# Reading a Nanobody Interface, One Replacement at a Time

The target is an ArpU family transcriptional regulator from Peribacillus, possibly one domain of it. The binder is a nanobody of 121 residues. Every structure and every binding outcome below comes from a prediction model; nothing has been measured in a laboratory.

Target sequence: MKENQPQFTEKEIHKLVIAELRKYKVLKIQLANLKERNRAGMSDLFPIIRERDEKNYLKVNQIERAIEESLDTLERELIEKKYLSTQDPTDLEVYLEMGIKKAKYYAKKKEALNSIATALGMI

Starting nanobody: QVQLVESGGGLVQAGGSLRLSCAASGFTLDGGVLRWYRQAPGKEREWVAAIRLLFDNTYYADSVKGRFTISRDNAKNTVYLQMNSLKPEDTAVYYCNVKPSFFSSSGDSYWGQGTQVTVSA

Predicted complex (target, then binder):
């Protein structure tokens, strides 16, 4: 870590990871729609001005690799239920649905976000 | 009604091969993620492999890389796990798990009942 670089707190790093996970959810929908248009031969059905499809594919692939290869089973379930579902549930709703106690849920959440941050080279 | 059915398990000698199937009914395997897990008696469930169904990206645990391969047959709505160079350590009940597309309103996943794989020395 360079002496003059701002240091990010754990909470700030987690906030950035969460933002990337929410972007990823949207990017997956965009790429699925693009694939559908290409298969139908209708690539200009909606106005699209973005030229970053390769960057978007790379982002999706790297986030998926982090989820699949850096998380244990509970951490993966947590991230998917909390951040990647369309429901936008509360932490309470998620850990009750997962059938785990509050303390374990927050420990796994912290571990998962740290693992994803590391896998994505953010820390 | 959503159902996942694993099949293809059995007894095989070390060095042998098996192909497991995970067939889905009540929904289409066109998005989301399908994961293979295994559980040996007295052990925790272990992640083995995954396929992200939008682009067919595959991922493998280090213990099975190079030996196991996921493939799918969209017409049969089925995902396969080809297991080659099997070792006694691969003995377990194998489960498939599907988390459907994010476009669905639920973050729920579905489990099959499992299929036994036994690898004898």
């Amino acid at each position: 870590m360079k002496e003059n670089q701002p240091q990010f707190t754990e909470k700030e790093i987690h906030k950035l990871v969460i933002a990337e996970l929410r972007k990823y959810k949207v990017l997956k929908i965009q790429l699925a729609n693009l694939k559908e248009r290409n298969r139908a031969g209708m690539s200009d059905l909606f106005p699209i001005i973005r030229e970053r499809d390769e960057k978007n594919y790379l982002k999706v692939n790297q986030i998926e690799r982090a989820i699949e290869e850096s998380l244990d089973t509970l951490e993966r379930e947590l991230i998917e239920k909390k951040y990647l579902s369309t429901q936008d549930p509360t932490d309470l709703e998620v850990y009750l649905e997962m059938g785990i106690k509050k303390a374990k849920y927050y420990a796994k959440k912290k571990e998962a976000l740290n693992s994803i941050a590391t896998a994505l080279g953010m820390i | 009604q959503v159902q996942l059915v694993e099949s293809g398990g059995g007894l095989v000698q070390a060095g042998g091969s098996l192909r497991l199937s995970c067939a889905a009914s009540g929904f289409t395997l066109d998005g989301g993620v399908l994961r293979w897990y295994r559980q040996a008696p007295g052990k925790e469930r272990e992640w083995v492999a995954a396929i992200r169904l939008l682009f067919d990206n595959t991922y493998y645990a280090d213990s099975v890389k190079g030996r196991f391969t996921i493939s799918r047959d969209n017409a049969k709505n089925t995902v396969y796990l080809q297991m080659n160079s099997l070792k006694p350590e691969d003995t377990a009940v194998y489960y498939c798990n599907v988390k459907p597309s994010f476009f669905s309103s639920s973050g729920d996943s579905y489990w099959g009942q499992g299929t036994q794989v036994t690898v004898s020395a």

Residues are numbered sequentially along each chain, not by an antibody scheme.

In the starting model, the nanobody lies against a largely helical surface of the target, rich in both acidic and basic residues. From CDR1, binder Arg35 forms salt bridges with target Glu68 and Glu80. From CDR2, binder Arg52 pairs with the same two acids, Phe55 packs against target Leu31, Lys35 and Tyr57, Asn57 hydrogen-bonds to Asn61, and Tyr59 rests among Glu64, Arg65, Glu68 and Glu69. CDR3 brings Phe102 to target Tyr24, Lys25, Lys28 and Leu84, while the backbones of Ser104 and Ser105 hydrogen-bond to the loop at Thr86 and Gln87. This design is the first incumbent, the one each replacement must beat.

## 1. p.Phe103Tyr

The first step changes a CDR3 aromatic. p.Phe103Tyr on this binder: predicted to bind the target just about like the incumbent. Phe103 only grazes target Thr86; Tyr103 touches Thr86 and Ile29, just as lightly. The added hydroxyl probably matters little because the side chain has so little contact here. The incumbent stays.

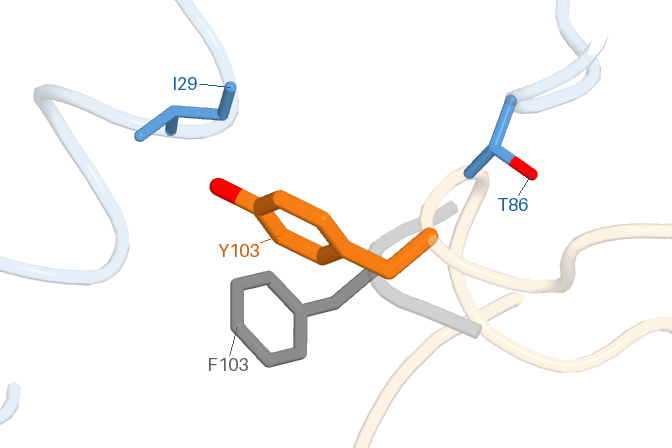
Close-up of p.Phe103Tyr, with the old side chain in gray, the new one in orange and target residues Ile29 and Thr86 in blue. Throughout, dashed lines are the polar contacts of just the one model drawn; the discussion ignores those that don't recur across predictions.

## 2. p.Arg52Ile

This step replaces a CDR2 arginine. Once p.Arg52Ile is in the sequence, predicted affinity is far lower. Arg52 pairs with target Glu68 and Glu80 and packs on Glu64, though target Lys28 is a like charge nearby. With Ile52, the model no longer places this part of the binder with confidence. Isoleucine offers neither charge nor hydrogen bond to these acids, a likely reason for the loss. The incumbent is kept.

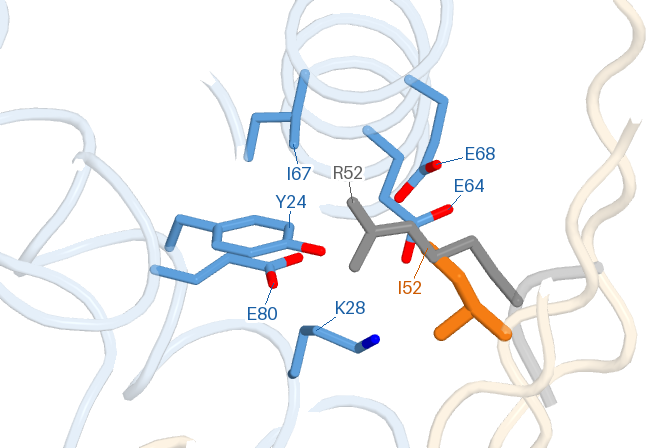
Close-up of p.Arg52Ile beside target residues Tyr24, Lys28, Glu64, Ile67, Glu68 and Glu80.

## 3. p.Arg35Lys

Now the CDR1 arginine changes. The p.Arg35Lys variant is modelled as engaging the target far less strongly than the incumbent does. Arg35 has salt bridges to target Glu68 and Glu80 and packs on Arg76 despite the like charge. Lys35 has no reliably predicted position. Since lysine is also positive, charge alone seems not to be enough here. The design goes on unchanged.

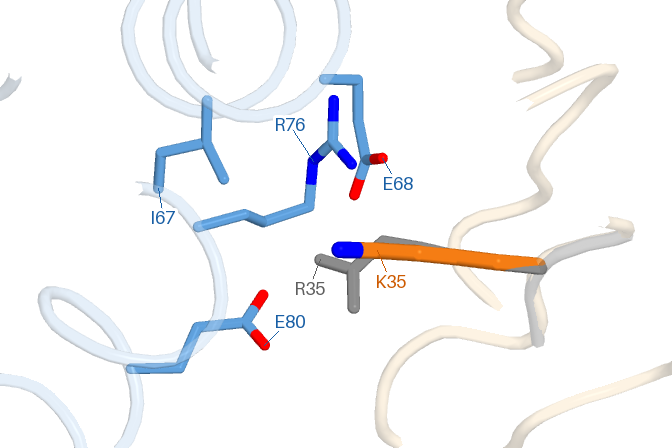
Close-up of p.Arg35Lys, laid onto the earlier design's pose, with target residues Ile67, Glu68, Arg76 and Glu80.

## 4. p.Phe102Leu

This step trims a CDR3 aromatic. p.Phe102Leu on this binder: predicted to bind the target more tightly. Phe102 packs on target Tyr24, Lys25, Lys28 and Leu84; Leu102 makes only light contact with Tyr24, Glu80, Leu84 and Ser85. Elsewhere, binder Arg52 gains a salt bridge to Glu64 and Leu54 packs on Lys28, while the Ser104 backbone loses its hydrogen bond to Thr86. The smaller side chain may let its neighbors settle better, but the contacts do not prove it. Leu102 is carried forward in the new incumbent.

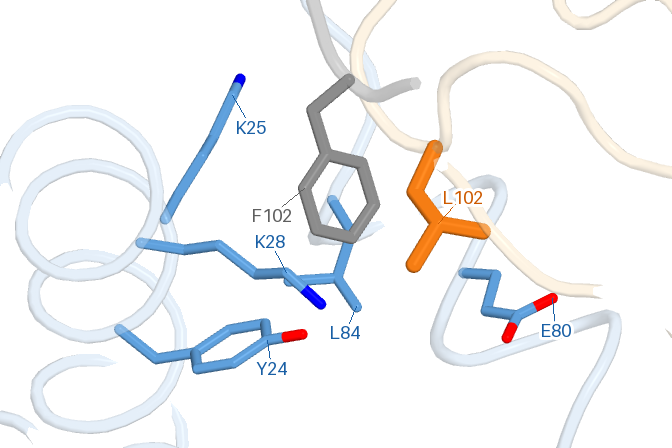
Close-up of p.Phe102Leu with target residues Tyr24, Lys25, Lys28, Glu80 and Leu84.

## 5. p.Tyr59Asp

The replacement is at a CDR2 tyrosine. Once p.Tyr59Asp is in the sequence, affinity is expected to be far lower. Tyr59 packs among target Glu64, Arg65, Glu68 and Glu69; Asp59 has no dependable placement. A negative side chain facing three glutamates probably meets repulsion, and it gives up the aromatic surface too. The incumbent holds.

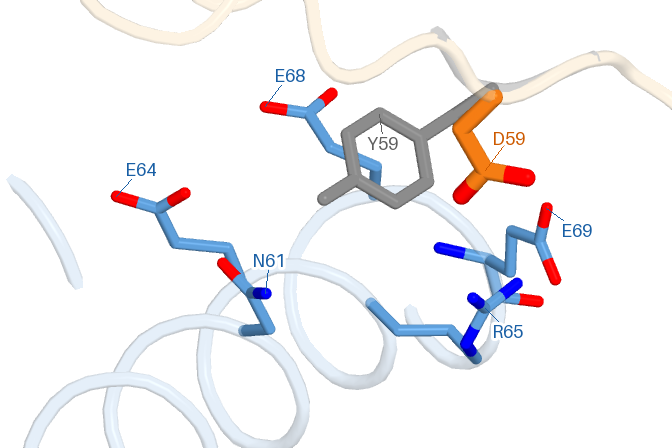
Close-up of p.Tyr59Asp, laid onto the earlier design's pose, with target residues Asn61, Glu64, Arg65, Glu68 and Glu69.

## 6. p.Phe55Leu/p.Asn57Ile

Two CDR2 residues change together. The p.Phe55Leu/p.Asn57Ile variant is predicted to engage the target far less strongly than the incumbent does. Phe55 packs on target Leu31, Lys35 and Tyr57, but Leu55 keeps only Tyr57. Asn57 hydrogen-bonds to target Asn61, whereas Ile57 merely brushes it. Lost aromatic surface and lost polarity may both contribute; the pair cannot say which matters more. Neither is kept.

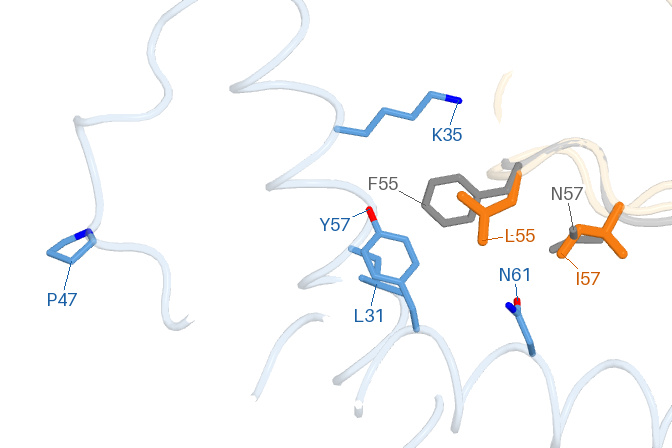
Close-up of p.Phe55Leu/p.Asn57Ile with target residues Leu31, Lys35, Pro47, Tyr57 and Asn61.

## 7. p.Tyr59Trp

Position 59 returns, this time with another aromatic. p.Tyr59Trp on this binder: predicted to bind the target far more loosely. Tyr59 lies against target Glu64, Arg65, Glu68 and Glu69, and Trp59 cannot be placed with confidence. Tryptophan is bulkier and lacks the tyrosine hydroxyl, so size or polarity may be at fault; aromatic character alone does not suffice. The incumbent remains.

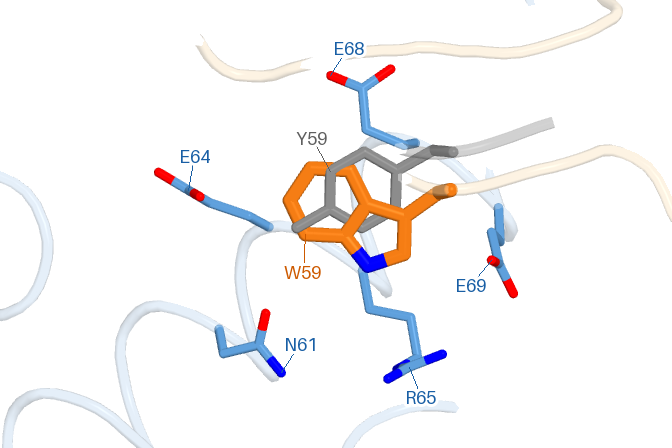
Close-up of p.Tyr59Trp with target residues Asn61, Glu64, Arg65, Glu68 and Glu69.

## 8. p.Asn57His

Here Asn57 changes by itself. Once p.Asn57His is in the sequence, predicted affinity is about unchanged. Asn57 hydrogen-bonds to target Asn61. His57 keeps that bond, adds one to target Tyr57 and packs on the same tyrosine. Histidine is still polar, which probably explains why it is tolerated, yet the extra contacts bring no predicted gain. Asn57 stays.

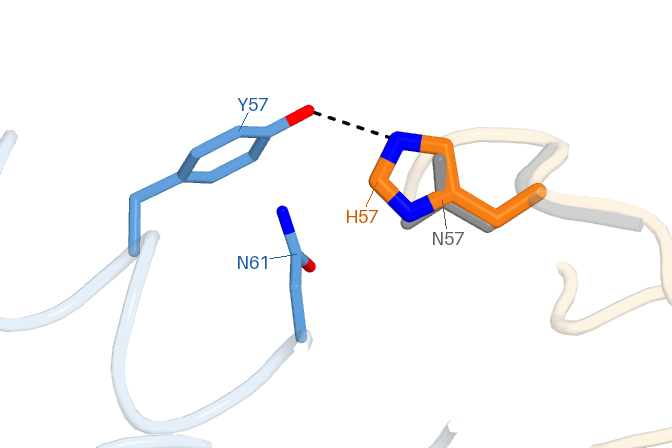
Close-up of p.Asn57His with target residues Tyr57 and Asn61.

## 9. p.Ser104Val

This step places a hydrophobic residue in CDR3. The p.Ser104Val variant is modelled as engaging the target less strongly than the incumbent does. Ser104 lightly touches target Thr86; Val104 lightly touches Thr86 and Ser85. The larger differences lie elsewhere: binder Arg52 loses its salt bridge to Glu64, Lys99 loses one to Glu80, and Leu54 no longer packs on Lys28. Those losses probably outweigh the small local change. The incumbent stays.

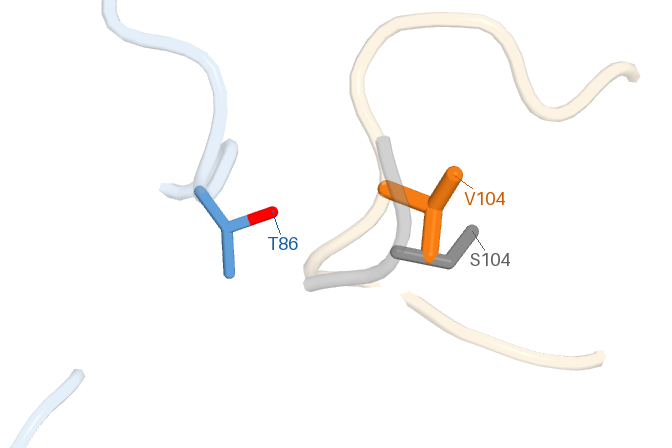
Close-up of p.Ser104Val with target residue Thr86.

## 10. p.Arg35Lys/p.Leu102Ser

Lysine is tried again at 35, now alongside serine at 102. p.Arg35Lys/p.Leu102Ser on this binder: predicted to bind the target far more loosely. Arg35 holds target Glu68 and Glu80, and Leu102 lightly touches Tyr24, Glu80, Leu84 and Ser85; neither new residue is placed reliably. Lys35 alone was also predicted to be far worse in the starting design, so the share due to Ser102 is unknown. Both are dropped.

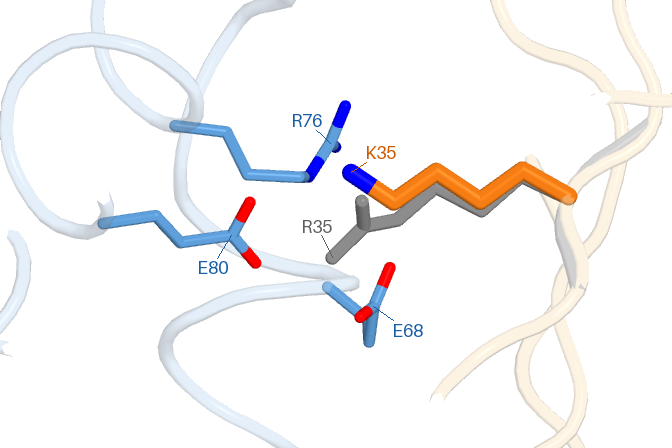
Close-up of p.Arg35Lys from this pair, laid onto the earlier design's pose, with target residues Glu68, Arg76 and Glu80.

## 11. p.Arg35His

The same CDR1 position now receives histidine. Once p.Arg35His is in the sequence, affinity is predicted to be far lower. The salt bridges from Arg35 to target Glu68 and Glu80 have no confident substitute in the model. Histidine is smaller and often uncharged, so it is probably a weak partner for two acids. Arg35 stays.

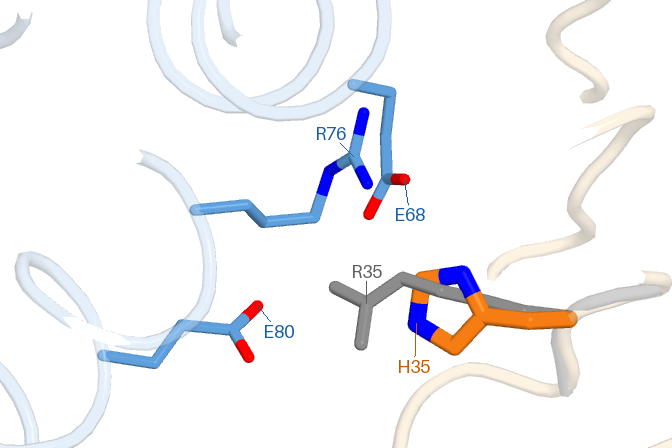
Close-up of p.Arg35His, laid onto the earlier design's pose, with target residues Glu68, Arg76 and Glu80.

## 12. p.Arg35Tyr

Next, a tyrosine at 35. The p.Arg35Tyr variant is predicted to engage the target far less strongly than the incumbent does. Arg35 both pairs with target Glu68 and Glu80 and packs on Arg76, while Tyr35 finds no trustworthy pose. Tyrosine is large and polar but neutral, so it cannot replace the salt bridges. The incumbent is unchanged.

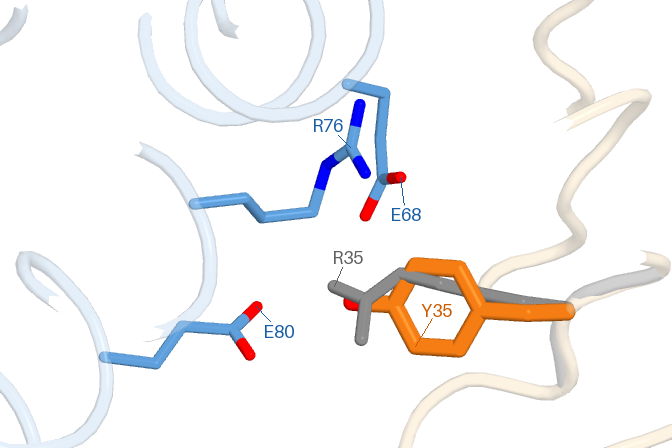
Close-up of p.Arg35Tyr, laid onto the earlier design's pose, with target residues Glu68, Arg76 and Glu80.

## 13. p.Arg52Lys

Back in CDR2, one basic residue replaces another. p.Arg52Lys on this binder: predicted to bind the target far more loosely. In the incumbent, Arg52 has salt bridges with target Glu64, Glu68 and Glu80 and a hydrogen bond to Tyr24. Lys52 is not confidently placed. A positive charge, then, does not seem sufficient by itself at this position. Arg52 is retained.

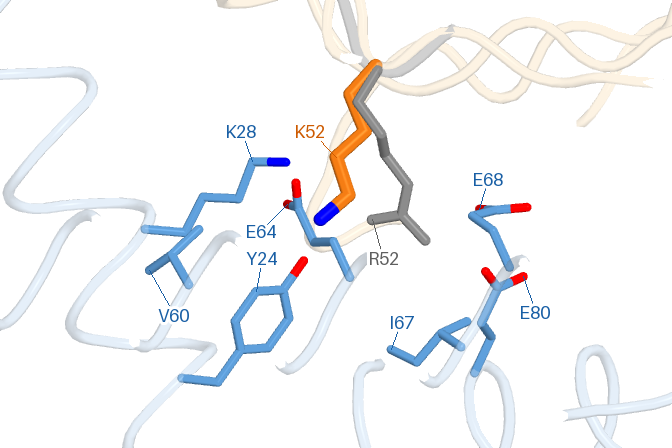
Close-up of p.Arg52Lys, laid onto the earlier design's pose, with target residues Tyr24, Lys28, Val60, Glu64, Ile67, Glu68 and Glu80.

## 14. p.Arg52Ser

Position 52 now takes a small polar residue. Once p.Arg52Ser is in the sequence, predicted affinity is lower. Ser52 keeps one hydrogen bond, to target Glu64, in place of Arg52's several links. Binder Phe55 gains packing on Val60 and Tyr59 a hydrogen bond to Glu64, but Trp47 loses packing on Glu68 and Lys99 its salt bridge to Glu80. Serine is probably too short to replace what arginine reaches. The incumbent continues.

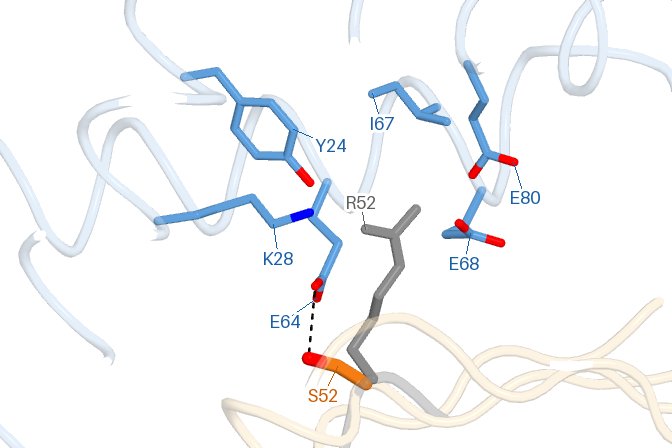
Close-up of p.Arg52Ser with target residues Tyr24, Lys28, Glu64, Ile67, Glu68 and Glu80.

## 15. p.Ser101Asp

This step introduces a negative charge in CDR3. The p.Ser101Asp variant is modelled as engaging the target more strongly than the incumbent does. Neither Ser101 nor Asp101 has a steady contact with the target, so the contacts do not explain the gain. Asp101 joins Leu102 in the new incumbent.

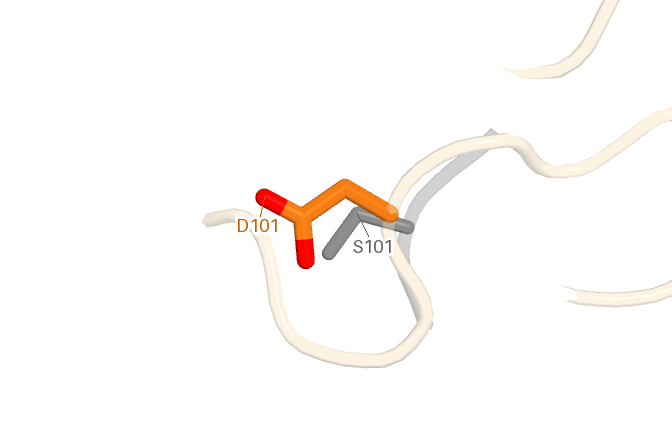
Close-up of p.Ser101Asp, with no target residue near enough to be drawn.

## 16. p.Arg52Tyr/p.Phe103His

Two loops change at once. p.Arg52Tyr/p.Phe103His on this binder: predicted to bind the target about as well as the incumbent. Arg52 gives up salt bridges to target Glu64 and Glu68; Tyr52 packs on both and hydrogen-bonds to Glu68. In this incumbent, Phe103 packs on Tyr24, Lys25, Lys28 and Leu84. His103 keeps only the Lys25 packing, but its side chain hydrogen-bonds to the backbone of Leu84, and the backbone bonds to Thr86 persist. Gains and losses may roughly cancel, though the two effects cannot be separated. Neither is carried forward.

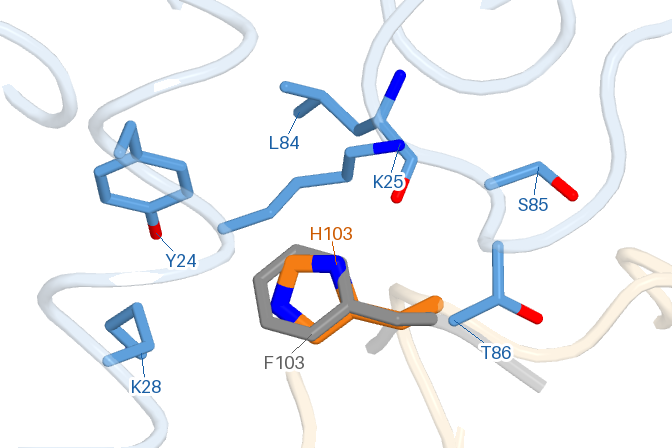
Close-up of p.Phe103His from this pair, with target residues Tyr24, Lys25, Lys28, Leu84, Ser85 and Thr86.

## 17. p.Arg52Tyr/p.Asp108Glu

Tyrosine at 52 reappears, paired with a longer acid in CDR3. Once p.Arg52Tyr/p.Asp108Glu is in the sequence, affinity is predicted to be higher. Tyr52 again packs on target Glu64 and Glu68 and hydrogen-bonds to Glu68. Nearby, binder Arg35 packs on Glu68, Trp47 hydrogen-bonds to Glu68 and Asn57 to Glu64, while the Ser105 backbone loses its bond to Thr86. Neither Asp108 nor Glu108 has a steady target contact. Tyrosine's mix of aromatic surface and polarity plausibly suits this spot, but the credit cannot be divided. Both replacements are carried forward.

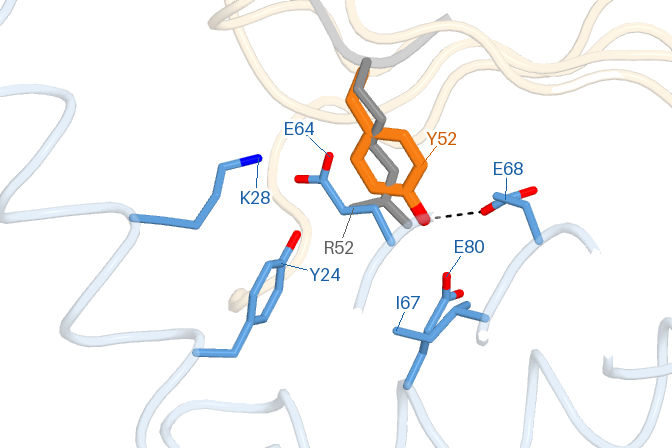
Close-up of p.Arg52Tyr from this pair, with target residues Tyr24, Lys28, Glu64, Ile67, Glu68 and Glu80.

## The best design and what this target wants

The last incumbent is the best overall. It carries p.Arg52Tyr, p.Ser101Asp, p.Phe102Leu and p.Asp108Glu, and is predicted to bind far more tightly than the start.

Final nanobody: QVQLVESGGGLVQAGGSLRLSCAASGFTLDGGVLRWYRQAPGKEREWVAAIYLLFDNTYYADSVKGRFTISRDNAKNTVYLQMNSLKPEDTAVYYCNVKPDLFSSSGESYWGQGTQVTVSA

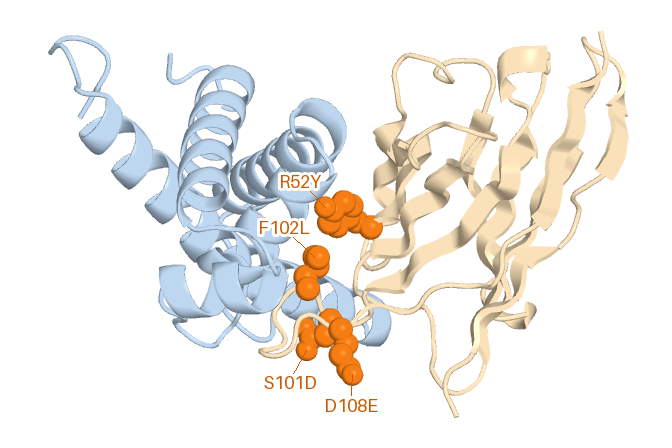
The whole final complex, with the target in pale blue, the binder in pale orange and the side chains that differ from the start as orange spheres.

The predictions favor a binder that meets the target's acidic patch, Glu64, Glu68 and Glu80, with well-chosen partners. Binder position 35 wants arginine: lysine, histidine and tyrosine are all predicted to be far worse. Position 52 is subtler. Isoleucine and lysine are strongly disfavored and serine is disfavored, whereas tyrosine appears in one neutral pair and one improved pair, never alone. Position 59 wants tyrosine, not aspartate or tryptophan.

At position 57 a polar side chain looks sensible, since histidine matches asparagine. Phenylalanine at 55 packs well, but its replacement was tried only together with one at 57, so its own weight remains uncertain. In CDR3, leucine is favored over phenylalanine at 102, and valine at 104 is best avoided. Position 103 tolerates tyrosine, and histidine in a pair. Aspartate at 101 helps for reasons the contacts do not show, and glutamate at 108 is untested alone.

The broader lesson is to match size and polarity as well as charge, and to check the neighbors, because a replacement can shift contacts well beyond its own position.